# Nanobody substitutions against an ANTAR domain-containing protein

The target is an ANTAR domain-containing protein from Nocardiaceae, and the sequence here may be one domain of it.

Target sequence: MTAANGTHSGLPDDVQRALSQRAPIEQAKGMLMAIHRISADAAFGLLVDRSQGTNRKLRDIAQELVDRASTER

Starting nanobody: QLQLVESGGGLVQAGGSLRLSCTASGSYNMIGWFRQGPGKEREFVAYIAARSGSTYYADSVKGRFTISRDNAKNTLYLQMNSLKSEDTAVYYCAALVISGGSVSKVWGKGTRVTVSS

Structure prediction before any mutation:
Amino acid sequence: MTAANGTHSGLPDDVQRALSQRAPIEQAKGMLMAIHRISADAAFGLLVDRSQGTNRKLRDIAQELVDRASTER
Amino acid sequence: QLQLVESGGGLVQAGGSLRLSCTASGSYNMIGWFRQGPGKEREFVAYIAARSGSTYYADSVKGRFTISRDNAKNTLYLQMNSLKSEDTAVYYCAALVISGGSVSKVWGKGTRVTVSS
Repeated sequence: MTAANGTHSGLPDDVQRALSQRAPIEQAKGMLMAIHRISADAAFGLLVDRSQGTNRKLRDIAQELVDRASTER
Repeated sequence: QLQLVESGGGLVQAGGSLRLSCTASGSYNMIGWFRQGPGKEREFVAYIAARSGSTYYADSVKGRFTISRDNAKNTLYLQMNSLKSEDTAVYYCAALVISGGSVSKVWGKGTRVTVSS
């Protein structure tokens, strides 16, 4: 059981929204590291490179990659 | 169809230097080098992001290896200095390409580097 300790100290919704926006990015990084065997920094750099090249939000790039990886062909 | 062609491998004495090249036939998001030594798994060496030029290195090569590009020739270089016997491996050029929300990796055929004592 992974303990998500929830110690937000009564923090407002904007802090919780920021945390939920990071989940797709961390998922995509982990996937890229596992599948392509690159470092965490390189995986993040790939996402940033794509985000800047397409003018799309980093979270949306990450979510698309995660969604595509779960689809079999 | 992206293709990668490596060159520059060979036999070199410990402490020496060698430069590897990789010519790409097209575009990529990130390109770099992996290596596979005798009895070892293939491991990340270095990558460079195509858009930003940011570089990423494995800890084992930081300070000794330098990745760079000549964009006019679409050619990637790995300058390897202060070589050690542990650097003996087949070095593979590899590129990451994002298309349609998927990431694919393209590999070169590899070039052998042998570091003798």

The site is mostly helical, combining nonpolar target residues such as L32, I38, L46 and L65 with polar ones such as H36, R37, D49 and R50. All structures and binding effects here are computed predictions, not measurements. Numbering runs sequentially along each chain, without an antibody scheme. Each round alters the current lead, initially the starting nanobody.

## Round 1

Q: Binder S104 only grazes target H36. Is S104→T expected to keep, gain or lose binding?

A: Likely to keep it. Threonine also just brushes H36, so its extra methyl apparently adds little. The current lead stays.

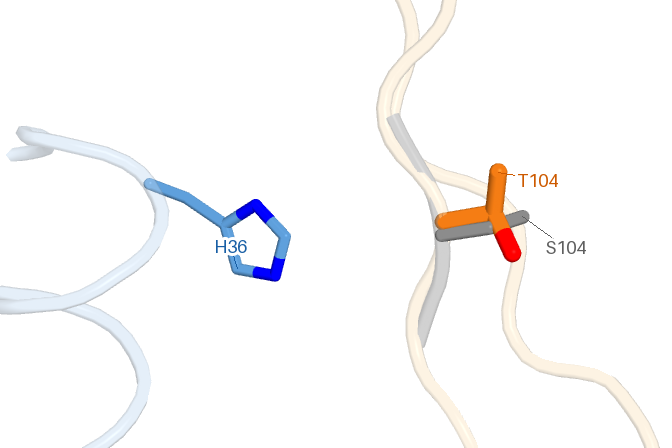
S104→T beside target H36, with the old side chain gray, the new one orange and target residues blue. Dashes in these pictures mark polar contacts in a single prediction; the description keeps to bonds found in a majority of the models.

## Round 2

Q: Binder V97 has no lasting target contact. Which way does V97→E shift predicted affinity?

A: Upward, and it joins the current lead. Glutamate makes no steady contact either, but binder N29 now meets target L46, D49 and R50, while binder V103 leaves target L65. The benefit may be indirect.

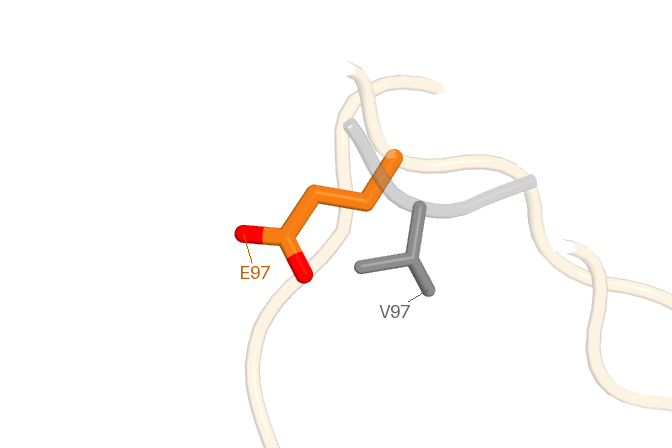
V97→E, with no target residue near enough to draw.

## Round 3

Q: Binder I98 rests against target L46, L47, R50, I61 and L65, with a backbone hydrogen bond to R50. Would I98→L be a gain or a loss?

A: A predicted loss. Leucine retains only the R50 contacts, suggesting that isoleucine's branching fits this nonpolar patch better.

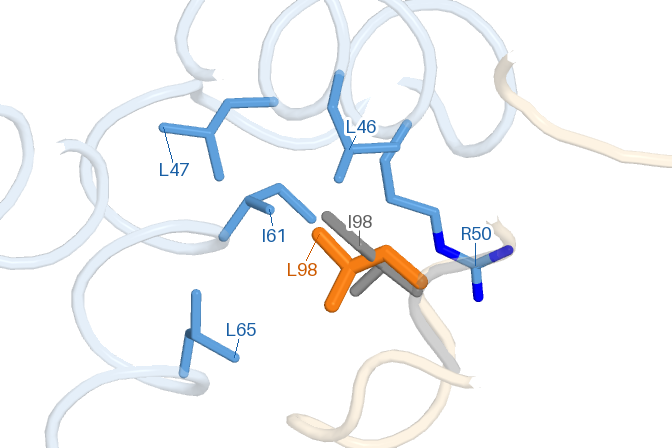
I98→L among target L46, L47, R50, I61 and L65.

## Round 4

Q: Binder I98 still occupies that patch. Is the I98→N variant better, worse or tied?

A: Far worse in the model, with no reliable bound arrangement. A polar amide probably makes a poor partner for the target's leucines.

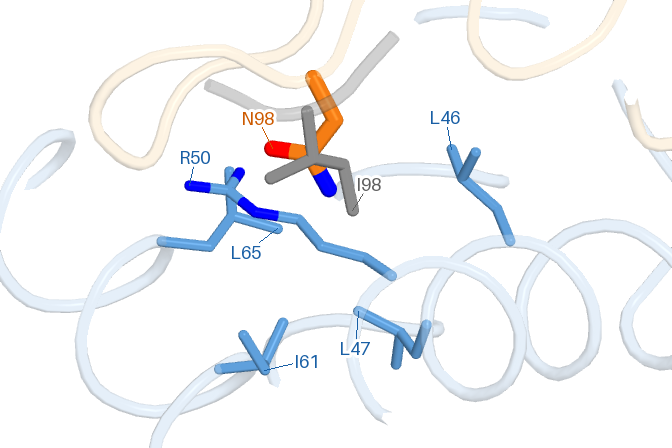
I98→N with target L46, L47, R50, I61 and L65.

## Round 5

Q: Binder V103 contacts target L32 and H36. Should V103→T keep, gain or lose binding?

A: Likely to gain, and it is carried forward. Threonine keeps both contacts, reaches target I35 and hydrogen-bonds to H36, plausibly because it offers a hydroxyl on a valine-like shape. Binder L96 also replaces binder Y47 against target I38.

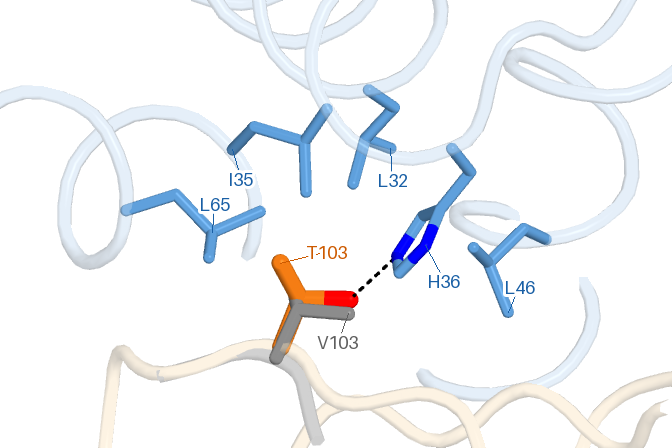
V103→T with target L32, I35, H36, L46 and L65.

## Round 6

Q: Binder A49 lightly brushes target D49. Which way does A49→G move affinity?

A: Downward; affinity likely drops. The faint contact persists and binder I98 gains target L32, so contacts do not explain the loss. Glycine may loosen the backbone.

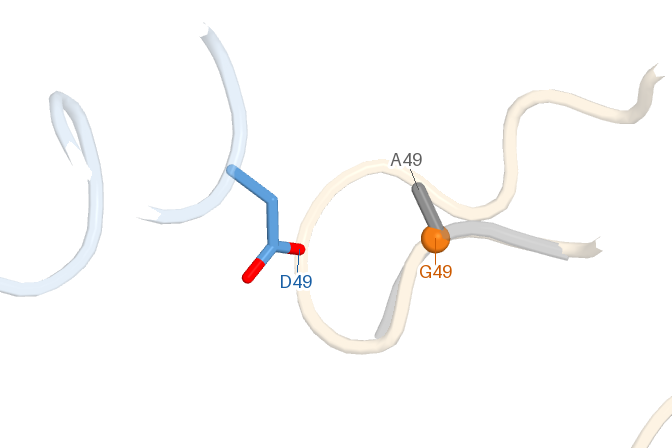
A49→G beside target D49.

## Round 7

Q: Binder S99 scarcely reaches target R50. Would S99→A be a gain or a loss?

A: Neither, by prediction, so the current lead stands. Alanine is equally marginal against R50, suggesting that the serine hydroxyl contributes little.

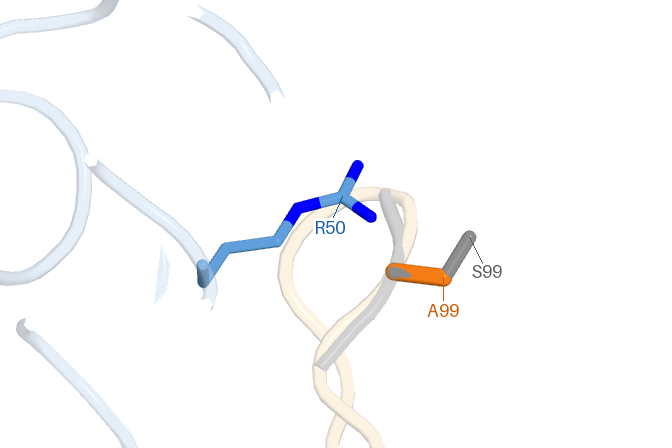
S99→A beside target R50.

## Round 8

Q: Binder G100 makes a backbone hydrogen bond to target R68. Is G100→I better, worse or a tie?

A: Worse, as computed. That bond disappears and isoleucine only skims target R50 and E64, although binder I98 gains target L32. Glycine may allow the loop shape that reaches R68.

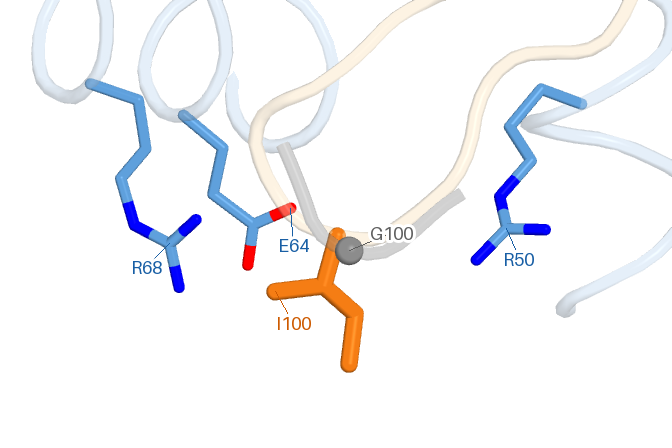
G100→I with target R50, E64 and R68.

## Round 9

Q: Binder L96 lies against target H36, I38 and L46. Is L96→A expected to keep, gain or lose binding?

A: Likely to lose it. Alanine reaches only L46 and seems too short to fill the space, even though binder Y47 picks up target I38 and binder I98 gains target L32.

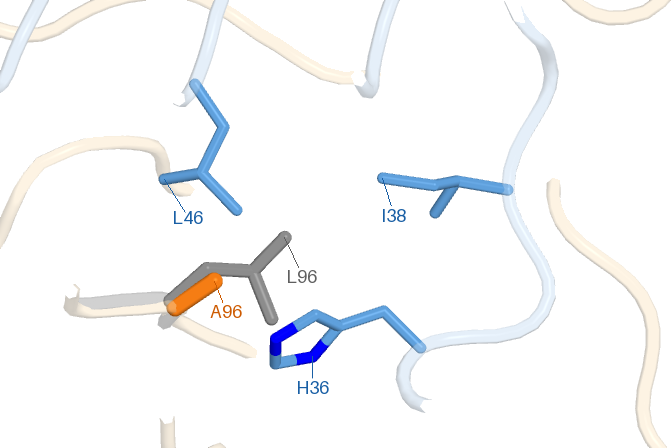
L96→A with target H36, I38 and L46.

## Round 10

Q: Binder L96 touches target H36, I38 and L46, and binder I98 touches target L46, L47, R50 and L65. Which way does L96→G/I98→Y shift affinity?

A: Sharply downward in the prediction, which yields no dependable complex. Removing one side chain and enlarging the other probably disrupts the nonpolar fit, but their effects cannot be separated.

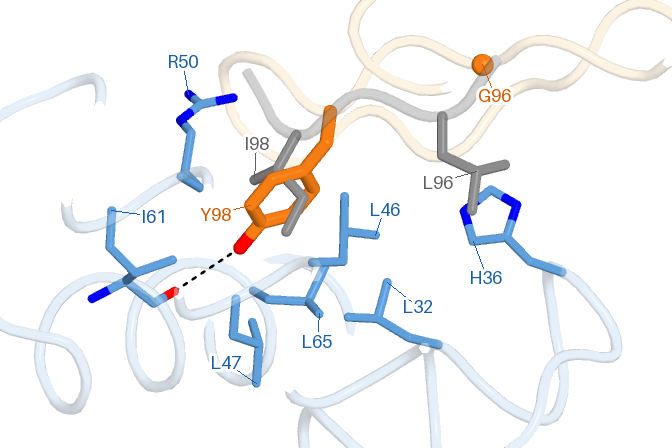
L96→G/I98→Y with target L32, H36, L46, L47, R50, I61 and L65.

## Round 11

Q: Binder M30 sits against target A42 and L46. Would M30→F be a gain or a loss?

A: A large predicted loss. Phenylalanine leaves A42 and lies on target G45, L46 and D49. Binder N29 loses target R50, and binder A50 loses its backbone hydrogen bond to target D49. The rigid ring may displace its neighbours.

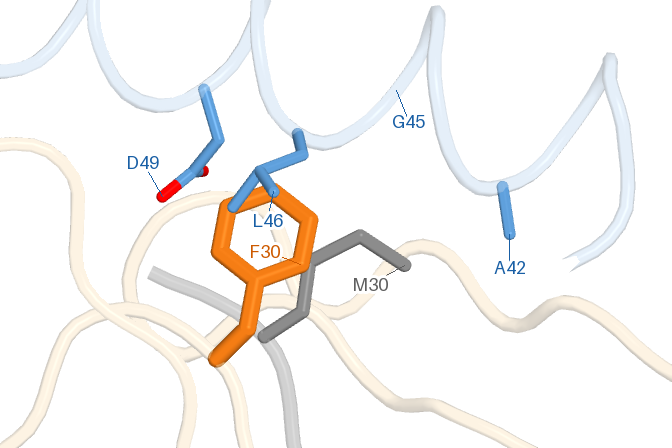
M30→F with target A42, G45, L46 and D49.

## Round 12

Q: Binder M30 contacts target A42 and L46, while binder K105 leans on target H36 and hydrogen-bonds to its backbone. Is M30→L/K105→E better, worse or tied?

A: Better in the model, and both enter the current lead. Leucine keeps methionine's contacts, and glutamate touches and hydrogen-bonds to H36. Binder Y47 and Y56 gain target I38 and G45 respectively, though binder R42 approaches the like-charged target R37. Either substitution could supply the benefit.

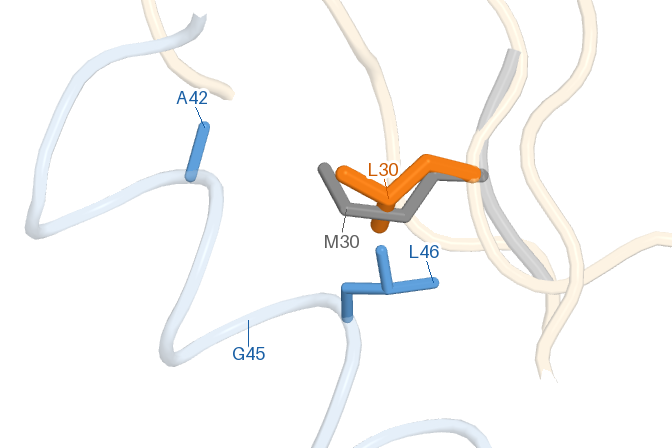
M30→L with target A42, G45 and L46.

## Round 13

Q: Binder L30 meets target A42 and L46, and binder E105 hydrogen-bonds to target H36. Should L30→T/E105→D keep, gain or lose binding?

A: Likely to lose a great deal. Threonine gives up A42 and hydrogen-bonds to target D49, while aspartate hardly reaches H36. Binder N29 loses target L46 and D49, although binder Y47 gains target A42 and L46. Both new side chains may be too short, but neither is tested alone.

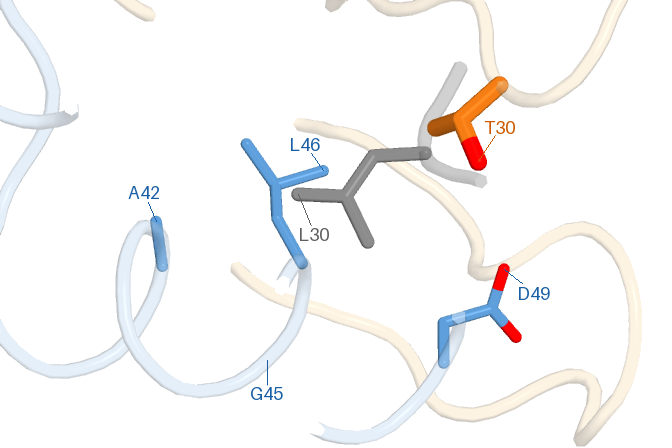
L30→T with target A42, G45, L46 and D49.

## Round 14

Q: Binder G101 grazes target E64, L65 and R68. Which way does G101→P shift affinity?

A: Neither way; affinity is likely about the same, and the current lead stays. Proline settles against E64 and R68, but binder G100 loses its hydrogen bond to R68. The two effects may cancel.

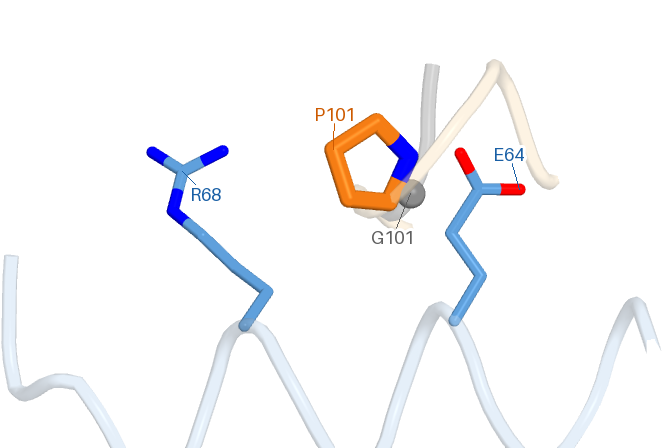
G101→P with target E64 and R68.

## Round 15

Q: Binder Y28 just brushes target D49, and binder L30 contacts target A42 and L46. Would Y28→T/L30→D be a gain or a loss?

A: A large computed loss. Threonine has no steady contact, aspartate lies against target L46 and D49, and binder N29 loses both of those partners. Repulsion between the two aspartates is plausible, but removing tyrosine may also matter.

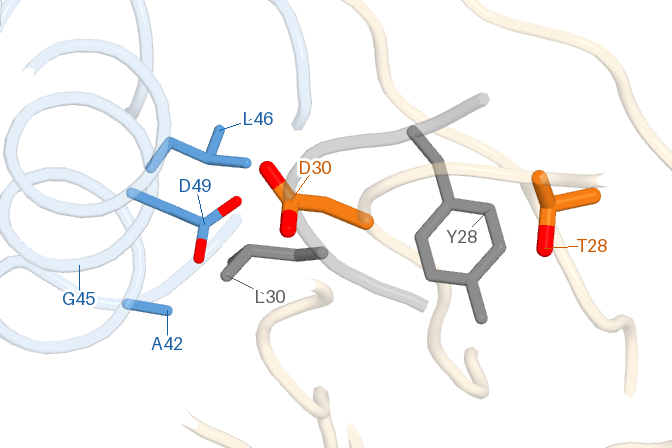
Y28→T/L30→D with target A42, G45, L46 and D49.

## Round 16

Q: Binder S99 skims target R50, and binder E105 touches and hydrogen-bonds to target H36. Is S99→N/E105→R better, worse or a tie?

A: A predicted tie, so neither is kept. Asparagine hydrogen-bonds to R50, and arginine rests on H36 and bonds to its backbone. Binder R42 no longer has its like-charge encounter with target R37. Reach may matter more than charge at binder position 105, though the paired effects could offset each other.

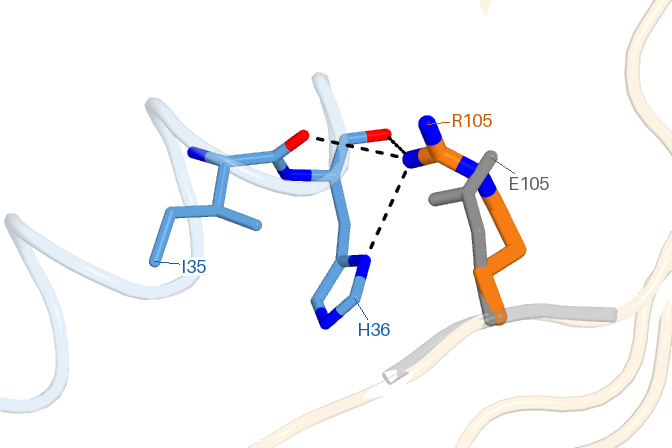
E105→R with target I35 and H36.

## Round 17

Q: Binder Y28 makes only glancing contact with target D49. Is Y28→L expected to keep, gain or lose binding?

A: Likely to lose heavily, and no trustworthy bound structure emerges. So slight a contact does not explain this; tyrosine may instead support the shape of its own loop.

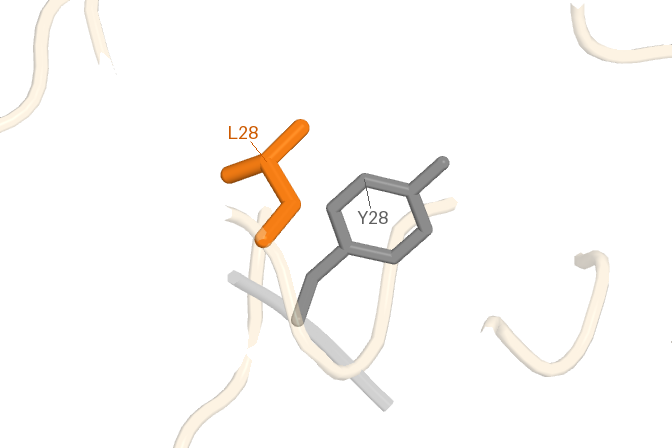
Y28→L, with no target residue close enough to show.

## What this target wants from a binder

The best design is the lead from round 12. It carries M30→L/V97→E/V103→T/K105→E and is predicted to bind far better than the start, with a confidently modelled interface.

Final sequence: QLQLVESGGGLVQAGGSLRLSCTASGSYNLIGWFRQGPGKEREFVAYIAARSGSTYYADSVKGRFTISRDNAKNTLYLQMNSLKSEDTAVYYCAALEISGGSTSEVWGKGTRVTVSS

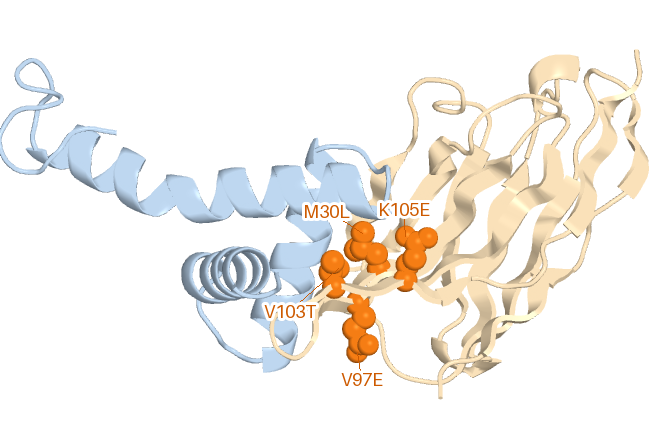
The final complex, with the target pale blue, the binder pale orange and side chains that differ from the start as orange spheres.

The predictions favor closely fitting aliphatic side chains around target L46: isoleucine at binder position 98, leucine at 96, and leucine or methionine at 30. At target H36, they favor threonine at binder position 103 and, less certainly, a long hydrogen-bonding side chain at 105. Glutamate is preferred to valine at binder position 97 despite making no steady contact.

Around this core, binder N29, A50 and R51 engage target D49, and binder E41 forms a salt bridge with target R37. Binder F44, Y47 and Y56 add aromatic contacts. None of these positions is varied, so their preferences remain untested.

The predictions also favor retaining binder Y28, A49 and G100, while positions 99, 101 and 104 tolerate the substitutions tried. They argue against shrinking binder L96, changing the shape or polarity of I98, or placing phenylalanine at 30. Short polar residues at 30 also look unfavorable, though that evidence comes only from paired substitutions.